Q: The target is a phosphoesterase from Oscillospiraceae, possibly a single domain of it.

Target sequence: MRLIVFSDTHGDFHAAREIIERNQQVYTFLFLGDGEKDIDKLRIVYPEKQILNVAGNCDYNSFTPDSDLYNAGKVKVFYTHGHRFHVRSDLDELIEKGKSLGAQVILFGHTHERFYQYRNGIHILNPGSAAMPRDGLPPCYAFVDITPSGILCCHVDLTDY

Starting minibinder: MRRRLIRLELSFATFSDEKVEEIRRFLRELGIDVPERDPDSPNVFVLEVTPDQEAKLREVIAR

Modelled complex:
Amino acid sequence: MRLIVFSDTHGDFHAAREIIERNQQVYTFLFLGDGEKDIDKLRIVYPEKQILNVAGNCDYNSFTPDSDLYNAGKVKVFYTHGHRFHVRSDLDELIEKGKSLGAQVILFGHTHERFYQYRNGIHILNPGSAAMPRDGLPPCYAFVDITPSGILCCHVDLTDY
Amino acid sequence: MRRRLIRLELSFATFSDEKVEEIRRFLRELGIDVPERDPDSPNVFVLEVTPDQEAKLREVIAR
């Protein structure tokens, strides 16, 4: 099972659409906030895809929760924008919340900086920004593969080489 | 002989050493230059692959 994870599109619908177009074989897409209007458009264009989102701090007047759980078979995925957990300072609040929910995967955005760490049995991943990275790297997204051999996390550059 | 390449940063944190070595052998069979495992990041691979190579890699990982 592959989950596509992306975040922080900030009105760049072309970047959001490109992620779907590169992954047409994938059913489930998790969006971590700050671009809910881009997601609304994606749902219109790709009604056959499962596109799930949380709201970010820039998604004004949204009724969408800023965090949620996804069950990928027996694997619990806690996903959030992260602004409510002060992820710019450290990840302790975020990890504590995900652990309390029994999550094996924690996904967050907000920082526009790609990140991966495996800590205390939990995969912790930020896909970076699909549009406006702040880590000196190209725009990117991520995937999470749930396999018999383990959980694989991967960052994918949107820039071709 | 330029090709379109996808840059991947793969993290195999929970995979067995045996499975990781199987994946490394497969990459070498495809002609992909596979760096030695870094002791500081032993389960992280940075690769540039064609779309076809990525699809084949996914099949090996899923086995």

A: All structures and outcomes here are computational predictions about the interface, not measurements.

Q: Does mutating the binder with p.Arg7Asp and p.Arg58Ala compromise recognition of the target?

A: Yes, predicted recognition is compromised, so the starting design remains the incumbent. Arg7, in the binder's first strand, forms a salt bridge with target Asp157. Aspartate keeps the backbone hydrogen bond but puts like charges together, a plausible cost. In the second helix, Ala58 removes a repulsion with target Arg2 but hardly reaches it.

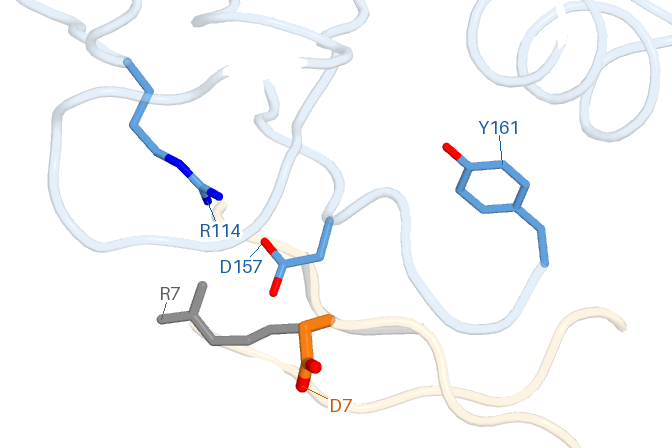
Binder p.Arg7Asp near target Arg114, Asp157 and Tyr161, with the old side chain gray, the new one orange and target residues blue. In every panel, a dashed line is a polar contact in that particular model; only those that persist from model to model count as bonds in the text.

Q: Do p.Thr14Asn and p.Glu54Asp weaken or strengthen the association?

A: They are predicted to weaken it, and neither is kept. In the loop after the first strand, Asn14 preserves threonine's contacts and adds a hydrogen bond to target His123 and packing on Gly150. In the second helix, however, the shorter Asp54 loses the salt bridge to target Arg2. Either mutation could be responsible.

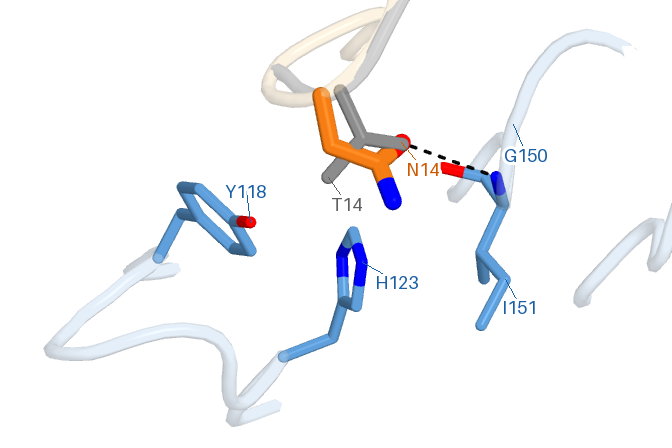
Binder p.Thr14Asn with target Tyr118, His123, Gly150 and Ile151.

Q: Is binding enhanced by p.Glu9Asp, p.Lys19Glu and p.Glu48Lys?

A: No, predicted binding is greatly diminished, and the incumbent stays. Glu9 originally pairs its backbone with target His155, Lys19 in the first helix rests on target Ser149, and Glu48 in the second strand grazes target Tyr161. The variant has no reliable docked arrangement, so contacts cannot explain the loss.

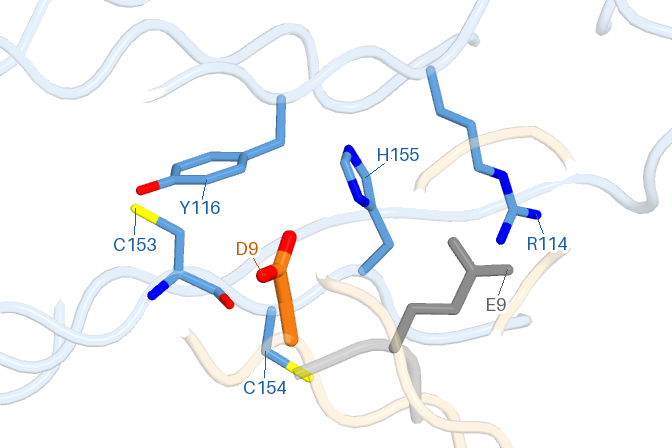
Binder p.Glu9Asp, overlaid on the earlier design's pose, near target Tyr116, Cys154 and His155.

Q: Quick sanity check on p.Leu10Val with p.Arg58Asp: gain, loss, or wash?

A: A large predicted loss, so both are dropped. Val10 in the first strand still touches target Leu152 and Cys154, though it may fill the space less well than leucine. Asp58 gains a salt bridge to target Arg2, but sits near the like-charged Asp145, and binder Glu54 loses its own bridge to Arg2.

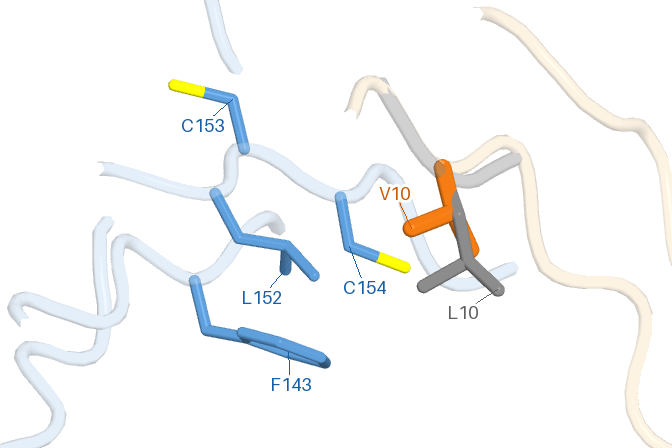
Binder p.Leu10Val with target Phe143, Leu152 and Cys154.

Q: Does p.Thr14Asp compromise recognition?

A: No, predicted recognition improves, making this the incumbent. Like threonine, Asp14 packs on target Tyr118 and His123 and hydrogen-bonds to the Ile151 backbone. It adds Gly150 packing and a hydrogen bond to His123. Asparagine makes those contacts too, so the carboxylate may be the better partner for histidine, although that comparison is clouded by asparagine's accompanying mutation.

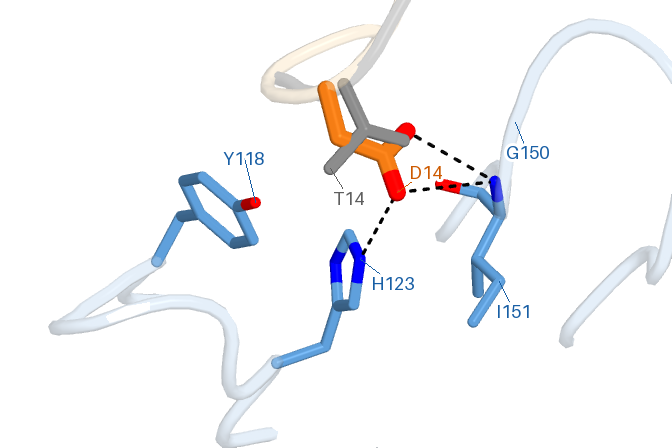
Binder p.Thr14Asp with target Tyr118, His123, Gly150 and Ile151.

Q: Do p.Leu8Met, p.Arg58Tyr and p.Ile61Val weaken or strengthen the association?

A: They strengthen it in the model, and all three carry forward. Met8 in the first strand retains leucine's packing on target Cys154 and Val156 and reaches Phe143. Tyr58 lies against target Arg2 without arginine's repulsion. Val61, in the second helix, keeps target Leu152 and adds Asp145. Binder Arg4 and Leu5 lose contacts with the target's tail, and this step cannot apportion the credit.

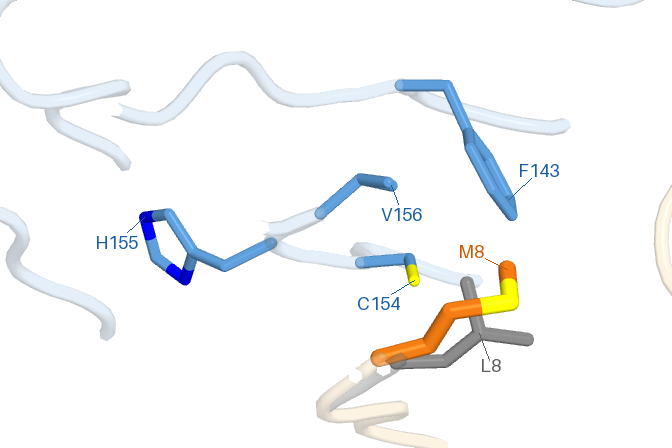
Binder p.Leu8Met with target Phe143, Cys154 and Val156.

Q: Is binding enhanced by p.Leu10Met?

A: No, predicted binding is essentially unaltered, so Leu10 stays. Methionine covers the same target residues, Leu152 and Cys154, suggesting that either side chain suits this hydrophobic patch. Binder Leu5 and Arg7 regain contact with target Tyr161, while binder Val61 slips off Leu152.

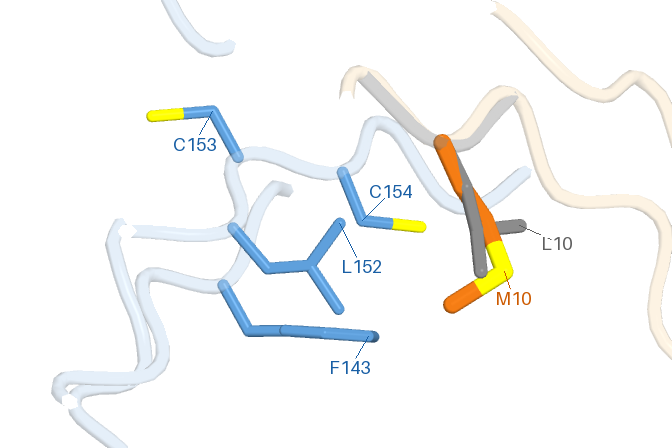
Binder p.Leu10Met with target Phe143, Leu152 and Cys154.

Q: And p.Glu9Asp, p.Tyr58Phe and p.Arg63Glu: gain, loss, or wash?

A: A predicted loss, leaving the incumbent in place. Asp9 keeps the backbone bond to target His155. Phe58 still packs on target Arg2 and adds Gln25, while the binder's last residue merely goes from brushing target Ser149 to brushing Pro148. These contacts offer little explanation, though aspartate generally favors strands less than glutamate does.

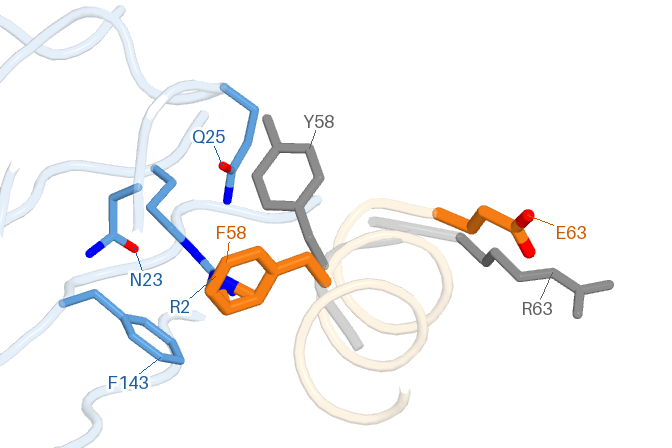
Binder p.Tyr58Phe and p.Arg63Glu, with target Arg2, Asn23, Gln25 and Phe143.

Q: Do p.Ile6Glu, p.Glu9Asp, p.Ser11Thr and p.Arg63Asp compromise recognition?

A: Yes, modelled recognition suffers, and none is retained. Along the first strand, position 6 remains peripheral, Asp9 still pairs with target His155, and Thr11 reproduces serine's contacts with target Tyr116 and Cys153. Asp63 has no lasting contact. Binder Glu54 regains its salt bridge to target Arg2, but binder Arg7 loses its bridge to Asp157, which may matter more.

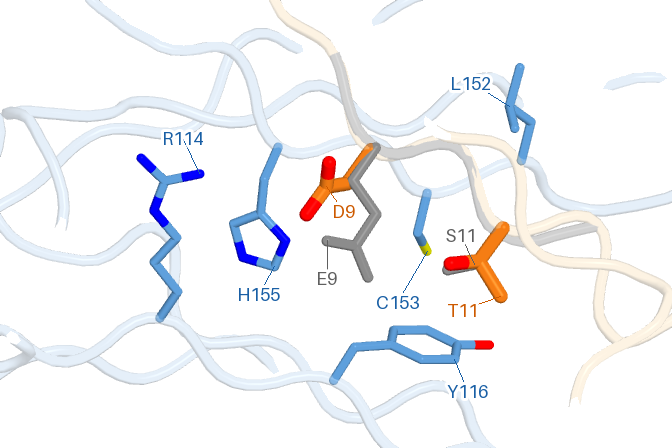
Binder p.Ser11Thr and p.Glu9Asp with target Tyr116, Cys153 and His155.

Q: Do p.Arg7Lys, p.Leu10Ile, p.Phe15Leu and p.Glu54Phe weaken or strengthen the association?

A: They are predicted to weaken it greatly, so the incumbent holds. Lys7 lacks arginine's salt bridge to target Asp157, and Ile10 loses target Leu152. In the binder's loop, Phe15 spans target Ser149 through Leu152, whereas leucine reaches only Ser149 and Gly150. Phe54 gains packing on target Phe143, apparently too little to compensate.

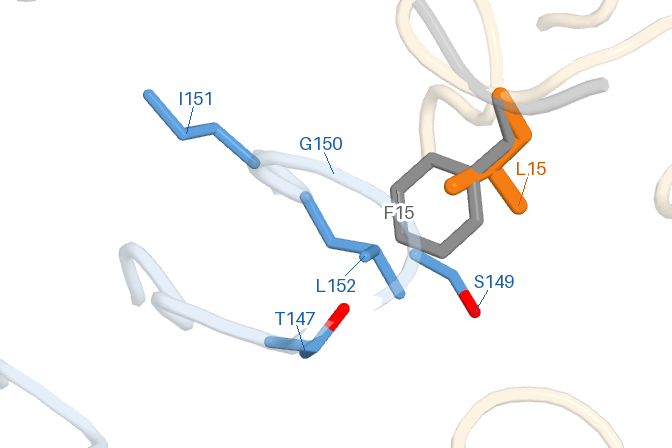
Binder p.Phe15Leu with target Ser149, Gly150, Ile151 and Leu152.

Q: Is binding enhanced by p.Ser11Ile and p.Glu48Leu?

A: Yes, predicted binding is enhanced, and both join the incumbent. Ile11 keeps serine's backbone bond to target Cys153 and its packing on Tyr116, where a larger hydrophobic side chain plausibly covers the ring better. Leu48 packs on target Tyr161, which glutamate was not holding, and binder Leu5 and Arg7 also re-engage that tyrosine. Either mutation could supply the gain.

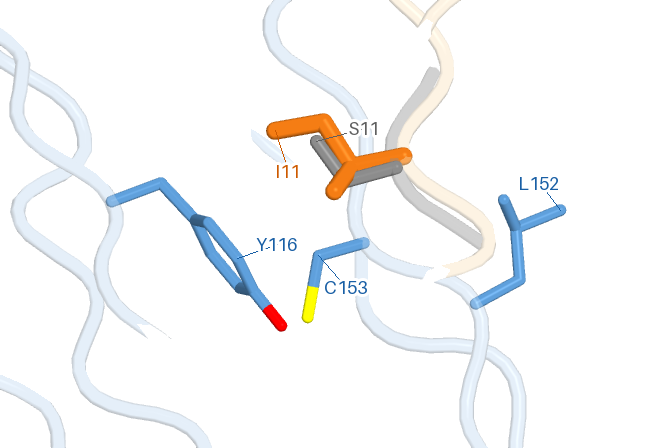
Binder p.Ser11Ile with target Tyr116, Leu152 and Cys153.

Q: Quick check on p.Ile6Lys, p.Lys19Gln and p.Tyr58Phe: gain, loss, or wash?

A: A large computed loss, and all are discarded. Ile6 only skims the target, whereas Lys6 presses a positive charge against target Arg22, a possible penalty. Gln19 adds a hydrogen bond to target Ser149. Phe58 keeps target Arg2 and Gln25 but loses tyrosine's contact with Val26.

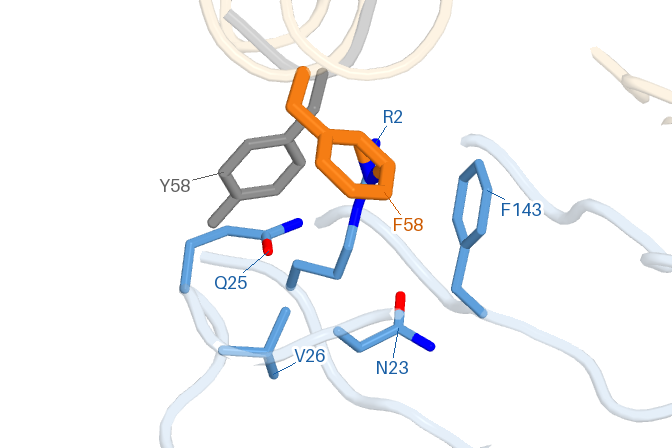
Binder p.Tyr58Phe with target Arg2, Gln25 and Val26.

Q: Do p.Leu5His, p.Arg7Phe, p.Asp14Trp and p.Tyr58Asp compromise recognition?

A: Yes, severely in the prediction, so the incumbent is unchanged. The binder shifts on the target. His5 and Phe7 let go of target Tyr161 and Asp157, and Trp14 loses aspartate's hydrogen bonds to target His123 and Ile151, perhaps through sheer bulk. Asp58 trades tyrosine's packing for a like charge near target Asp145. Even binder Glu9 loses its backbone pairing with His155.

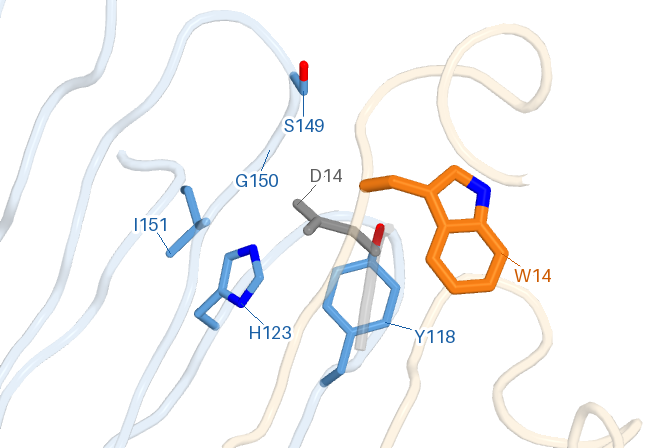
Binder p.Asp14Trp with target Tyr118, His123, Gly150 and Ile151.

Q: Do p.Leu5Pro, p.Leu10Met, p.Leu27Met and p.Glu54Asp weaken or strengthen the association?

A: They strengthen it in the model, and this becomes the incumbent. Asp54 forms a salt bridge with target Arg2 that glutamate is no longer making. That may help, but aspartate misses this bridge in step 2, so context seems to matter. Met10 keeps leucine's partners, and position 27 in the first helix stays off the interface. Pro5 gives up target Tyr161, as do binder Arg7 and Leu48. Binder Ile6 settles on target Asp157, while Met8 leaves Phe143.

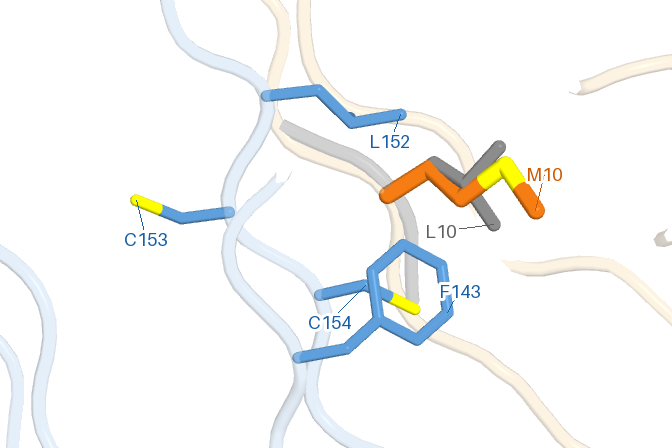
Binder p.Leu10Met beside target Phe143, Leu152, Cys153 and Cys154.

Q: Is binding enhanced by p.Ile6Val, p.Asp14Asn, p.Lys19Arg and p.Asp54Val?

A: No, expected binding is diminished, and none carries forward. Val6 still packs on target Asp157, and Arg19 adds a hydrogen bond to target Ser149. Asn14 now hydrogen-bonds to target Tyr118 but loses His123, Gly150 and Ile151. Val54 swaps the salt bridge to target Arg2 for a backbone hydrogen bond and packing on Phe143. Losing either aspartate could account for the decline.

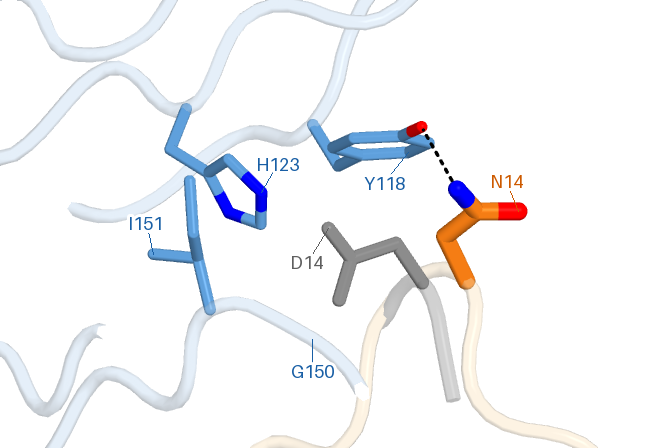
Binder p.Asp14Asn with target Tyr118, His123, Gly150 and Ile151.

Q: And p.Met8Leu: gain, loss, or wash?

A: A predicted loss, so Met8 stays. Both side chains pack on target Cys154 and Val156. Elsewhere, binder Ile6 leaves target Asp157, while binder Arg4 and Leu48 gain contacts with the target's tail. This lone mutation shows methionine is favored here, perhaps for its flexibility, but the contacts do not establish why.

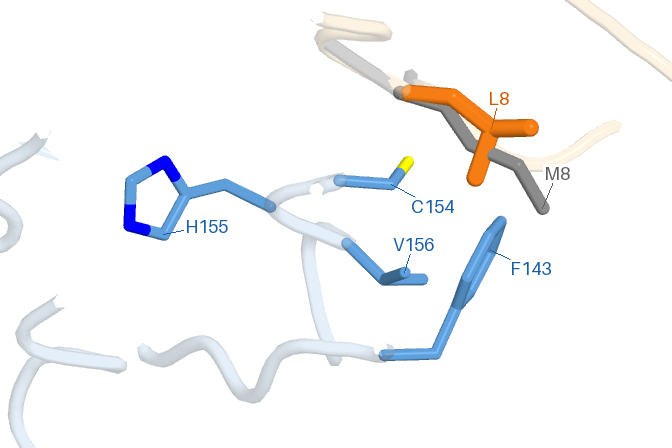
Binder p.Met8Leu with target Phe143, Cys154 and Val156.

Q: Which design is best overall?

A: The incumbent from step 14, which also carries the mutations of steps 5, 6 and 11. It is predicted to bind far better than the start, with a confidently modelled interface.

Final sequence: MRRRPIRMEMIFADFSDEKVEEIRRFMRELGIDVPERDPDSPNVFVLLVTPDQDAKLYEVVAR

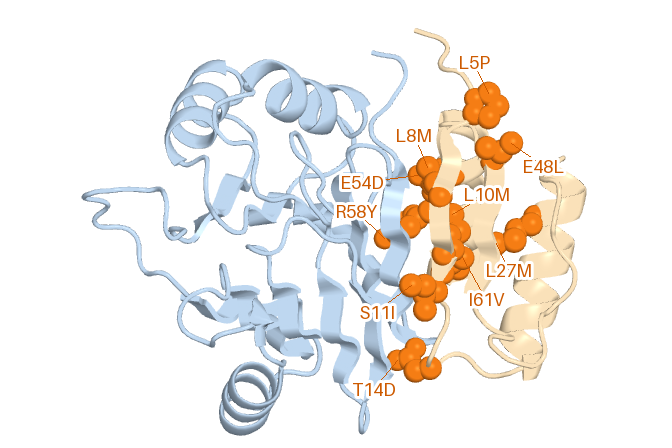
The final complex, with the target pale blue, the binder pale orange and side chains that differ from the start as orange spheres.

Q: What does this target want from a binder?

A: The predictions favor a strand whose backbone at binder positions 7, 9 and 11 pairs with target Asp157, His155 and Cys153. Its side chains are best as arginine at 7 for the Asp157 salt bridge, methionine at 8 over Cys154 and Val156, and leucine or methionine at 10 against Leu152 and Cys154. Isoleucine at 11 appears to suit Tyr116.

In the following binder loop, they favor aspartate at 14, hydrogen-bonded to target His123 and Ile151, and phenylalanine at 15 across target Ser149 to Leu152. The second helix seems best served by an acid at 54 and tyrosine at 58, both meeting target Arg2. Contact with target Tyr161 looks dispensable.

Asp14 and Met8 have the clearest support, since single mutations isolate them. The warnings come from combined mutations and are less certain. The predictions disfavor replacing binder Arg7, beta-branched residues at 10, aspartate at 9 or 58, tryptophan at 14, a smaller residue at 15, and lysine at 6 beside target Arg22.